# Shaping a nanobody against ParE

The target is the plasmid stabilization system protein ParE from Coprobacillaceae, or possibly one domain of it. The site takes in a helix, the loop that follows it and the nearby N-terminus. Nothing here has been assayed: the structures and all effects on binding are a model's predictions.

Target sequence: MNLNYKVVYTDSAIDDLNSILSYLSGYGNPNILTYFKKEIDNKLEIIKNFPQSYRVIFRQHGYDYRKIIVRNYIFVYYIDEIKNELVIFRIFHELEDYQNKLSDSKSEV

Starting nanobody (VHH), 120 residues: QVQLQESGGGLVQAGGSLRLSCAASGSFRSIKGVGWYRQAPGKQRELVAHSVEGGPTNYADSVKGRFTISRDNAKNTVYLQMNSLKPEDTAVYYCNALLTTYDGNYKSYWGQGTQVTVSS

Co-folded model of the target and the binder:
């Protein structure tokens, strides 16, 4: 009945997320981490229910790559319809040159 | 406790119109997103239309130009205006809503469905 996408992070996206969480924990306010995680979960609920809500930023390897913004961070994702997965591909700070960094990540596949 | 209730389905002649309603009731802060899905006998459930607050409205290609999704926030009600109906539109239509709870979480809810039958 529901669109039942399982959320999966790539190894690179796990590294990205851990770096961000480590950085945010340095502020010493645990509410920062709690709010950040809640905003991620809410944006993921949007995508799981309405997977075409955000425009495609590029296409590669048969996937449409899209982005969402959570606070100052860009989450790049795609939907794998065969595996029924919402795949978080990379996470960047909004001021990074993420298009150049995405080219490097694609070569790591 | 949150409930979504569809209404406005029924039997209509080809070329006719129907307006489906989906009323959201219970304890929630606001409606973040809405969608209509349909399931014909022997087929998988398919997207008809959806809209997220602050985002685009999307329609299935088979209904573009004929169907319009809308909402009345004061009544917590979502609508699907269906014009120029075809026998191929015959299905059970389901409302889906993404609601903001009072603790600020988004949660998805589904209605029970309403039958639309389009006769040739």
């Amino acid at each position: 009945m529901n669109l039942n996408y399982k959320v999966v992070y790539t190894d690179s996206a796990i590294d990205d997320l851990n770096s961000i969480l480590s950085y945010l924990s340095g502020y010493g306010n645990p509410n920062i981490l709690t709010y950040f995680k809640k905003e991620i979960d809410n944006k993921l609920e949007i995508i799981k229910n309405f997977p075409q809500s955000y425009r495609v930023i590029f296409r590669q390897h048969g996937y449409d790559y899209r982005k969402i913004i959570v606070r100052n961070y860009i989450f790049v994702y795609y939907i794998d319809e065969i595996k029924n997965e919402l795949v978080i591909f990379r996470i960047f700070h909004e001021l990074e040159d993420y298009q150049n960094k995405l080219s490097d990540s694609k070569s790591e596949v | 406790q949150v409930q979504l209730q569809e209404s406005g389905g029924g039997l209509v002649q080809a070329g006719g119109s129907l307006r489906l309603s989906c009323a959201a009731s219970g304890s929630f802060r606001s409606i973040k997103g809405v969608g209509w899905y349909r399931q014909a006998p022997g087929k998988q459930r398919e997207l008809v239309a959806h809209s997220v607050e602050g985002g685009p409205t999307n329609y299935a290609d088979s209904v573009k130009g004929r169907f319009t999704i809308s909402r009345d926030n004061a009544k917590n009600t979502v609508y699907l205006q269906m014009n120029s109906l075809k026998p191929e539109d015959t299905a059970v239509y389901y409302c889906n809503a993404l609601l903001t709870t009072y603790d600020g979480n988004y949660k998805s809810y589904w209605g029970q469905g309403t039958q639309v039958t389009v006769s040739s």

Numbering is sequential along each chain, with no antibody scheme, and residues belong to the nanobody unless marked as the target's. At the start, CDR3 lies along the helix from target K38 to N49, CDR2 meets target I46, F50 and S53, and the framework reaches target M1 and N49. Each candidate is made from and compared with the parent, the best design so far.

## The CDR3 tip and the neighbouring loops

What does N105->E do to affinity? Predicted affinity decreases. In this CDR3 position, asparagine and glutamate alike only graze target K38 and N42. The new negative charge forms no salt bridge with the lysine, and the contacts do not explain the loss.

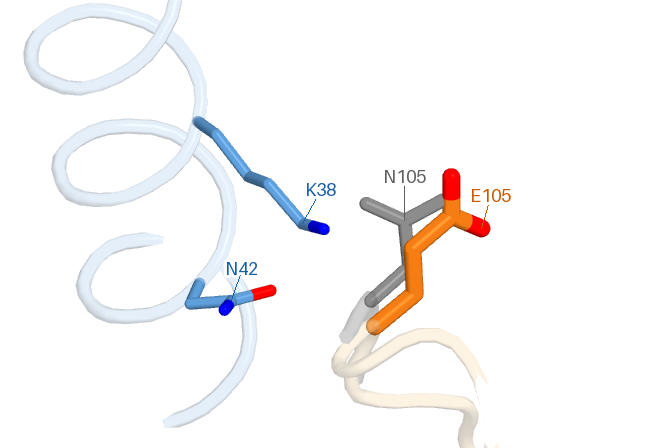
N105->E beside target K38 and N42, with the old side chain in gray, the new one in orange and target residues in blue. Dashes in these pictures mark polar contacts in a single prediction; the text goes by what most predictions agree on, which may be fewer bonds.

Does G55->L leave binding unchanged? No, predicted binding goes up. The CDR2 glycine has no lasting contact, whereas leucine rests against target Y54, and H50 gains packing with target S53. A hydrophobic side chain beside an aromatic ring plausibly extends the buried surface. This candidate becomes the parent.

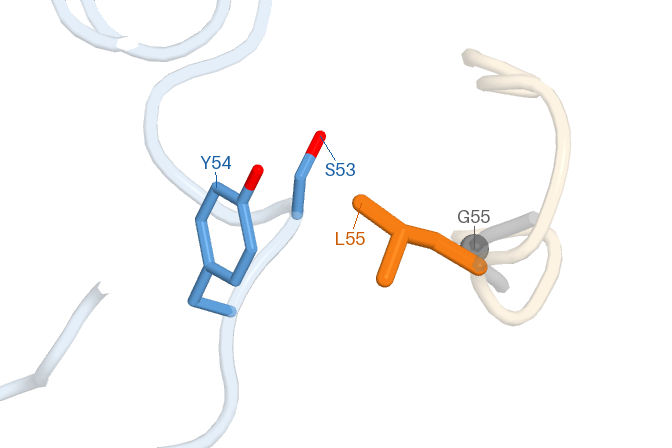
G55->L with target S53 and Y54.

How would G35->V/L55->M change the interaction? It is predicted to weaken it greatly. In the parent, G35 of CDR1 brushes target F50 and L55 lies against target Y54. The candidate cannot be placed reliably, so its contacts are unknown. Valine may crowd the space that glycine leaves, but neither change is isolated.

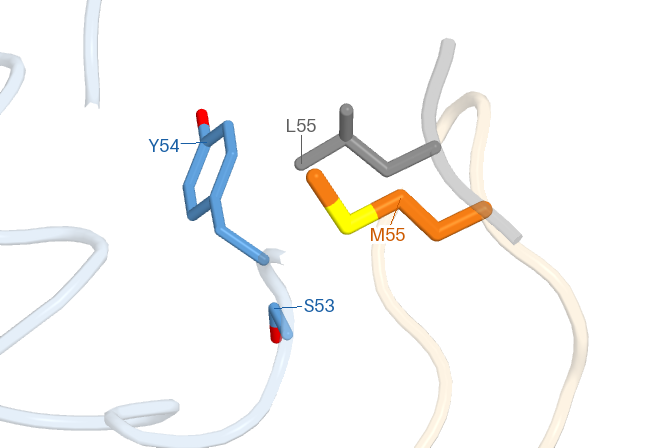
L55->M with target S53 and Y54.

What effect does N105->S have on affinity? No discernible effect is predicted, and the parent is kept. Serine, like asparagine, only skims target K38 and N42, which suggests that a smaller neutral side chain is tolerated at this fringe of the interface.

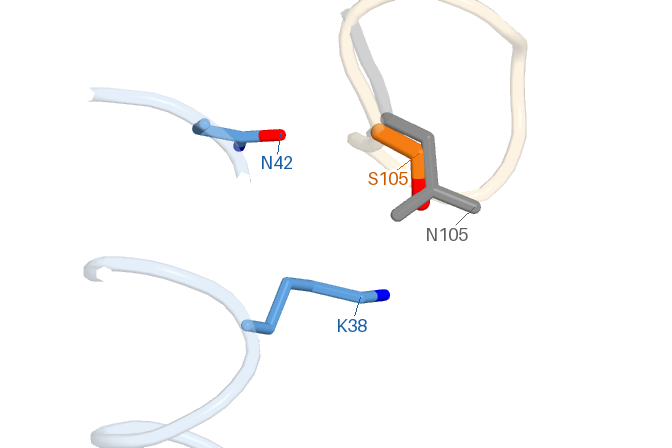
N105->S near target K38 and N42.

Is binding the same after G33->A/G35->S/L98->E? No, computed binding drops sharply. Both CDR1 glycines sit at the edge of target F50, while L98 of CDR3 nestles against target E45, I46 and F50. No dependable complex emerges for the candidate. Glutamate seems ill suited to a hydrophobic patch bordered by an acid, though enlarging the glycines may also hurt.

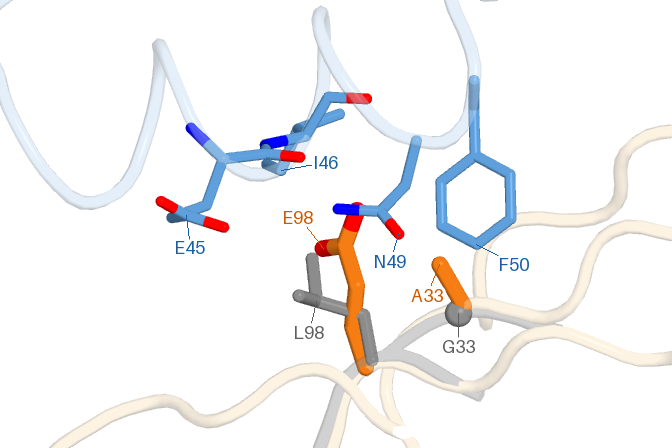
L98->E and G33->A laid onto the parent's pose, with target E45, I46, N49 and F50.

## Along the target helix

How would Y106->R alter the interaction? It is expected to weaken it. The CDR3 tyrosine spans target N42, E45 and I46, and its backbone hydrogen-bonds to target N42. Arginine keeps that bond and also bonds to the same residue's backbone, but leaves target I46. Elsewhere K32 reaches that isoleucine and H50 bonds to target S53. These gains apparently cannot replace the ring's broad fit on the helix.

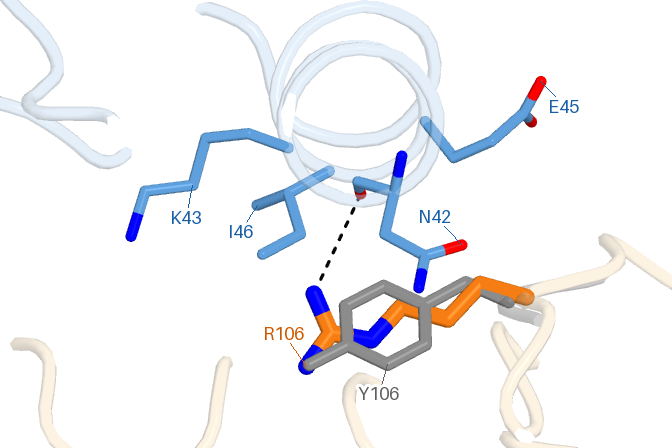
Y106->R with target N42, E45 and I46.

What happens to affinity with V34->I/L55->V/Y106->N? Modelled affinity falls. Position 34 in CDR1 stays marginal to target F50, valine at 55 touches target S53 as well as Y54, and K32 picks up target I46. Asparagine at 106 bonds to target N42 but no longer covers target E45 and I46. That lost cover is a likely cause, although the changes are not separated.

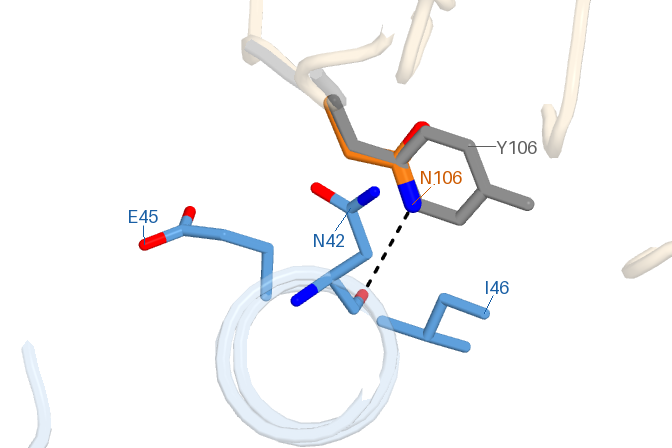
Y106->N with target N42, E45 and I46.

Does G33->V/D103->Y leave binding as it is? No, predicted binding goes far down. In the parent, G33 lies just within reach of target F50, and D103 in CDR3 bonds to target K38 through its backbone. The candidate has no trustworthy placement. Added bulk at either position could be responsible.

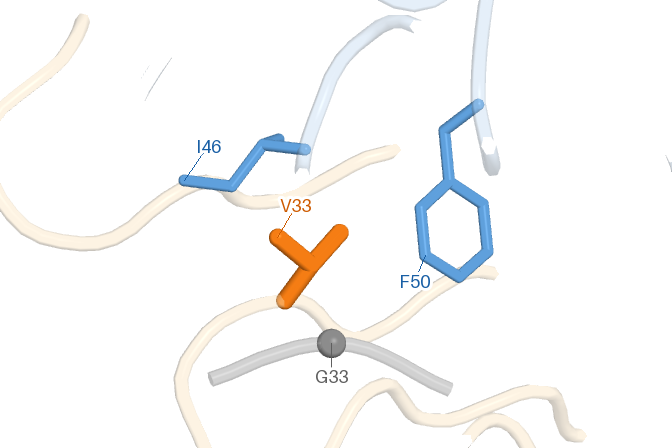
G33->V with target I46 and F50.

How would S108->K affect the interaction? It would weaken it, according to the prediction. The CDR3 serine hydrogen-bonds to target N49. Lysine keeps that link, lies against the same residue and reaches the backbone of target L3. H50 gains a bond to target S53, but V52 loses target I46. The longer side chain may shift the nanobody at the expense of hydrophobic packing.

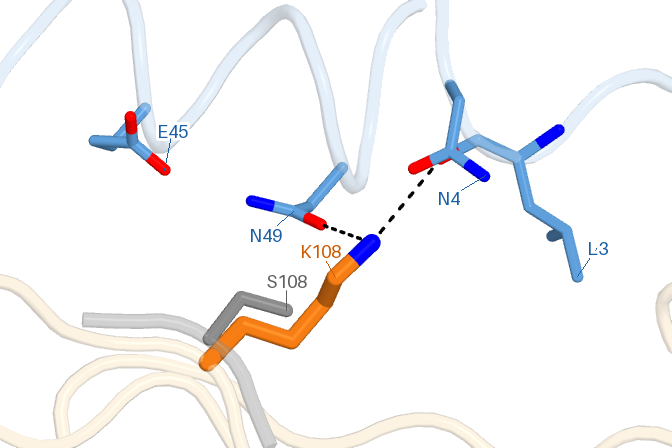
S108->K with target L3, N4, E45 and N49.

What does V52->A do to affinity? Predicted affinity decreases steeply. This CDR2 valine sits against target I46 and F50, and with alanine the model finds no convincing bound arrangement. Because the change comes alone, it points to the branched side chain as an important filler of this hydrophobic patch.

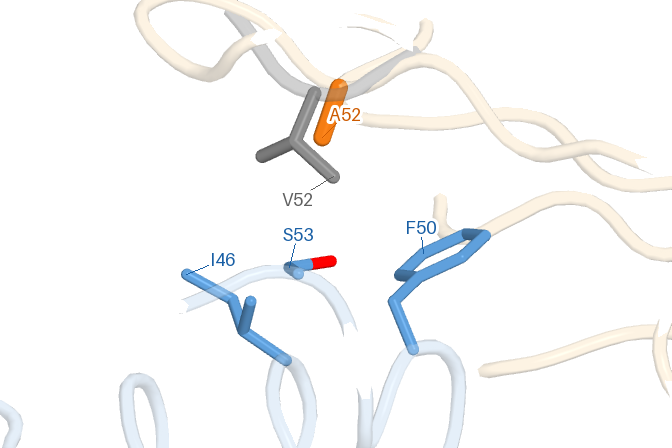
V52->A with target I46, F50 and S53.

Is binding unaffected by D103->N/G104->H? No, it is predicted to go down. Before and after, these CDR3 positions use their backbones to bond to target K38 and N42, respectively, so the contacts offer no explanation. The turn may prefer glycine's flexibility at 104.

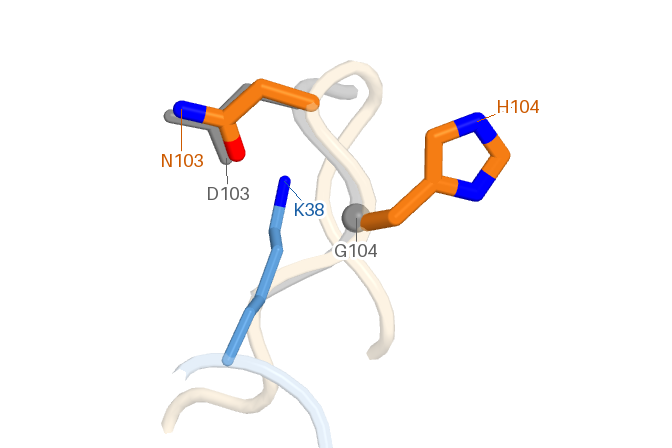
D103->N/G104->H near target K38.

How would Y106->W/S108->N change the interaction? It is predicted to weaken it severely. Tryptophan keeps target N42 and I46 but gives up packing with target E45. Asparagine at 108 retains the bond to target N49 and adds bonding to target E45, while L98 comes away from target F50. The larger residues may displace CDR3, and the extra polar contacts do not compensate.

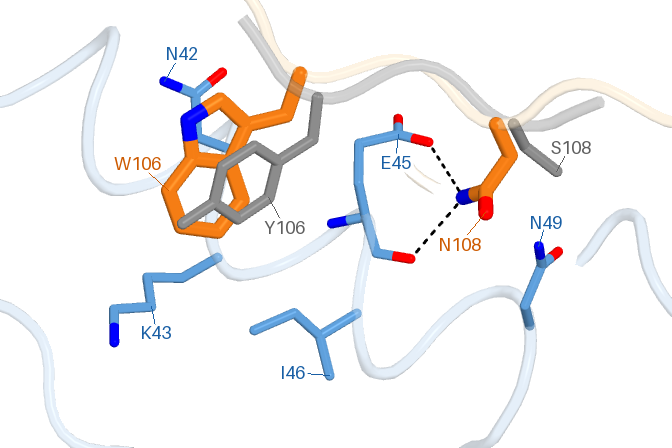
Y106->W/S108->N with target N42, E45, I46 and N49.

## Around target F50 and the flanks of CDR3

What is the effect of L98->V/D103->G/N105->S on affinity? Computed affinity increases, and all three changes are carried forward. Valine keeps leucine's contacts with target E45, I46 and F50 and adds target N49. Glycine preserves the backbone bond to target K38, and position 105 stays peripheral. Framework R45 gains bonds to target N84 and the backbone of target L3, H50 meets target Q52, and S108 loses its bond to target N49.

A shorter side chain at 98 or a more flexible tip may let the nanobody settle more closely. N105->S makes no clear difference alone, so the other changes are likelier contributors, but they cannot be told apart.

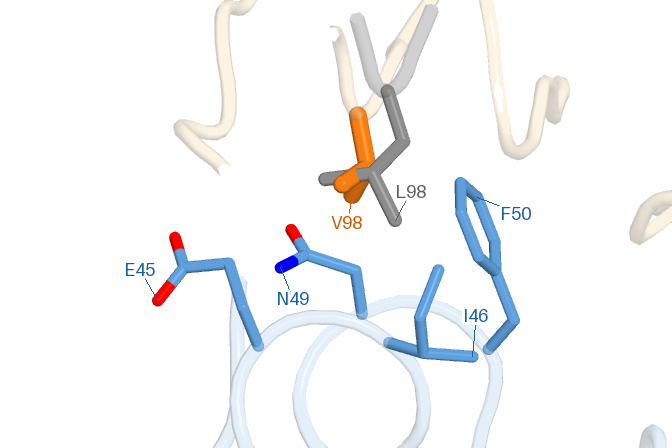
L98->V with target E45, I46, N49 and F50.

Does G33->F/L55->N leave binding unchanged? No, modelled binding falls a long way. The parent's G33 skirts target F50, and its L55 covers target S53 and Y54. How the candidate would sit is uncertain. A ring at 33 may lack room, and polar asparagine may be a poor substitute for leucine against the tyrosine.

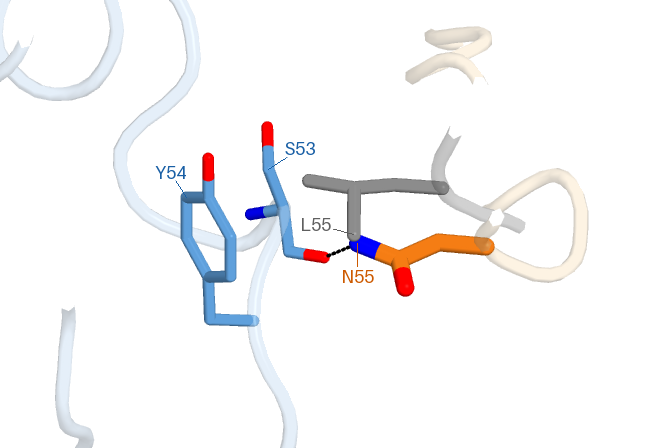
L55->N with target S53 and Y54.

How would G33->V/V34->W/N96->T alter the interaction? It is expected to weaken it greatly. Valine at 33 now presses on target I46 and F50, while tryptophan at 34 has no stable target contact. In CDR3, threonine keeps target F50 but loses asparagine's hydrogen bond and packing with target N49.

Y37 and L47 gain contact with target F50 and S108 regains its bond to target N49, yet R45 loses its bonds to target L3 and N84, and H50 leaves target Q52. Valine can thus be accommodated at 33, but this combination seems to seat the nanobody less favorably.

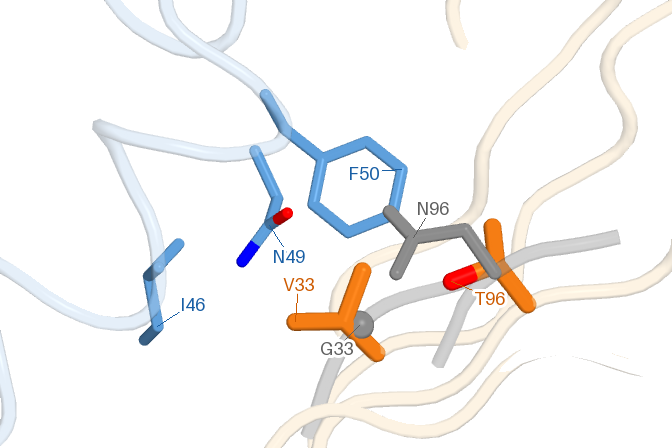
N96->T and G33->V with target I46, N49 and F50.

What does Y102->P do to affinity? The prediction shows no discernible effect, so the parent stays. Neither residue engages the target steadily from this part of CDR3. Framework Y94 loses contact with target L3, and W110 with target N4, at no evident cost.

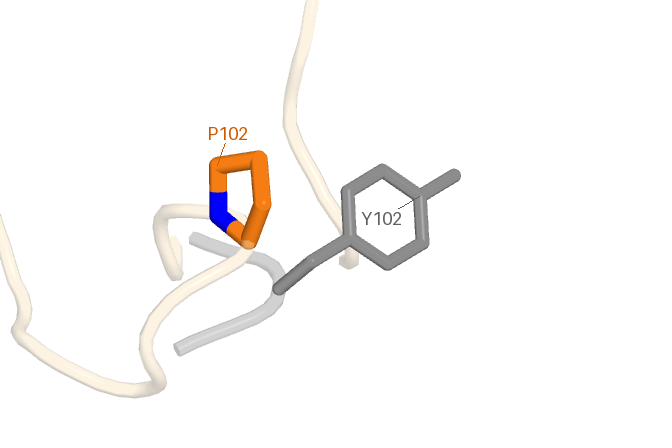
Y102->P, with no target residue close enough to be drawn.

Does binding stay the same with N96->G/Y106->G/S108->D? No, it is predicted to drop heavily. In the parent, N96 holds target N49 and F50, Y106 lies along the helix, and S108 now hydrogen-bonds to target E45. The candidate yields no reliable complex. The glycines strip away contacting side chains and aspartate could repel target E45, so any of the changes may contribute.

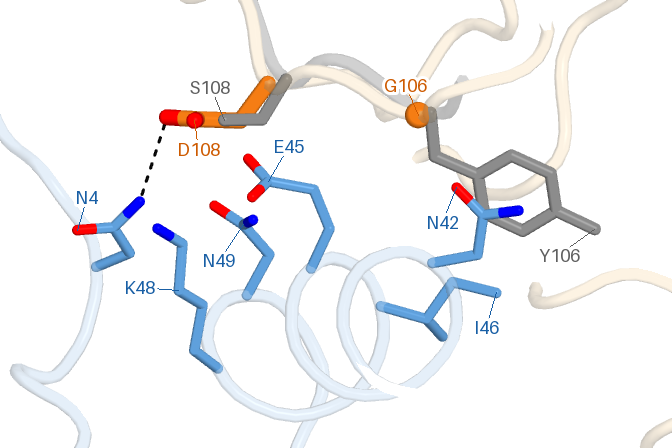
S108->D and Y106->G with target N42, E45, I46 and N49 among the surrounding residues.

## The loops around target I46

How would V34->I/L99->V change the interaction? It is predicted to strengthen it, and the candidate becomes the parent. Position 34 still only brushes target F50, and position 99 in CDR3 has no persistent contact either way. K32 gains target I46 and Y37 gains target N4, while packing is lost between N96 and target N49 and between V98 and target E45. Direct contacts do not explain the gain, which may come from how the loops are supported.

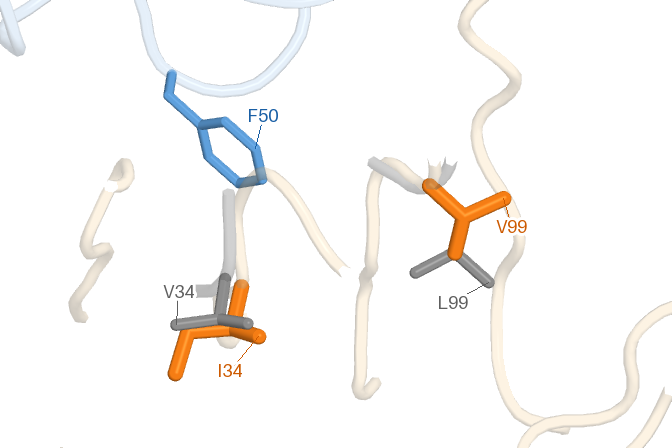
V34->I/L99->V with target F50.

What happens to affinity with V52->T/L55->V/Y106->L? Predicted affinity decreases sharply. V52 fits against target I46, F50 and S53, whereas threonine hardly reaches the first two. Valine at 55 keeps target S53 but loses Y54, and leucine at 106 retains tyrosine's partners. H50 loses packing with target Q52 and its bond to target S53, and R45 replaces Y37 against target N4. A polar hydroxyl at 52 and a shorter reach at 55 may loosen CDR2, though losing the ring at 106 could matter too.

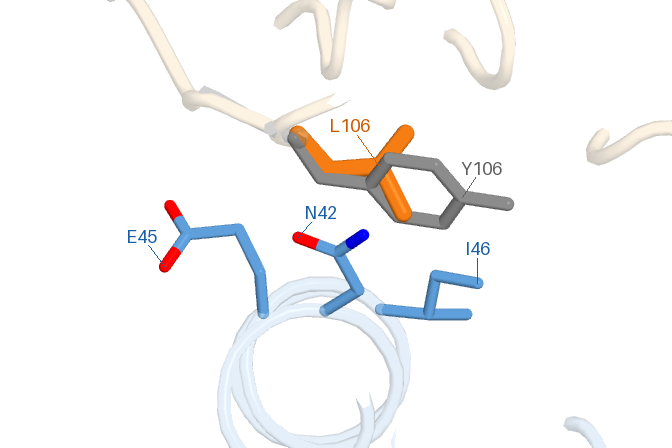
Y106->L with target N42, E45 and I46.

## The whole interface

The best design carries V34->I/G55->L/L98->V/L99->V/D103->G/N105->S. It is predicted to bind far better than the starting nanobody, and its interface is modelled with confidence.

Final sequence: QVQLQESGGGLVQAGGSLRLSCAASGSFRSIKGIGWYRQAPGKQRELVAHSVEGLPTNYADSVKGRFTISRDNAKNTVYLQMNSLKPEDTAVYYCNAVVTTYGGSYKSYWGQGTQVTVSS

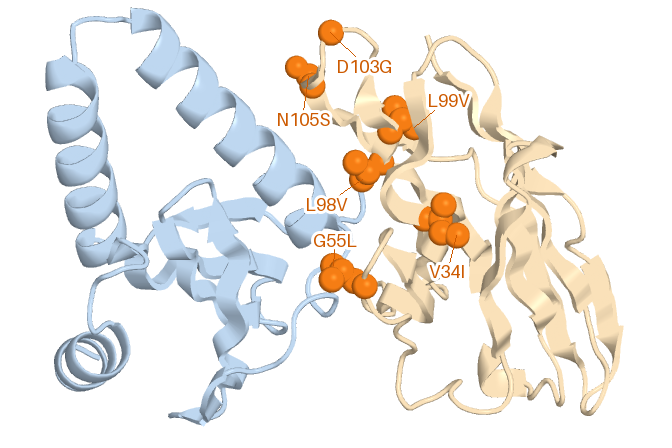
The final complex, with the target in pale blue, the nanobody in pale orange and side chains that differ from the start as orange spheres.

What does this target want from a binder? The predictions favor compact hydrophobic side chains over target I46 and F50, supplied by V52 and V98, with leucine at 55 extending the cover to target Y54. Along the helix they favor tyrosine at 106 and a small serine at 108 beside target E45. The CDR3 tip holds target K38 and N42 through its backbone, a job that glycines at 103 and 104 can do.

Around this core, N96 and Y37 hydrogen-bond to target N49, while H50 and N58 meet the loop around target Q52. Framework R45, Y94 and W110 cover the target's N-terminus, and Q44 and R45 bond to target N84, although no candidate tests these framework positions.

The predictions disfavor trimming V52, replacing Y106, and placing glutamate at 105 or lysine at 108. Every candidate that enlarges G33 or G35, replaces N96 or puts a polar residue at 52 or 98 fares far worse, though always alongside other changes. Overall, they favor preserving the hydrophobic fit over adding hydrogen bonds at its expense.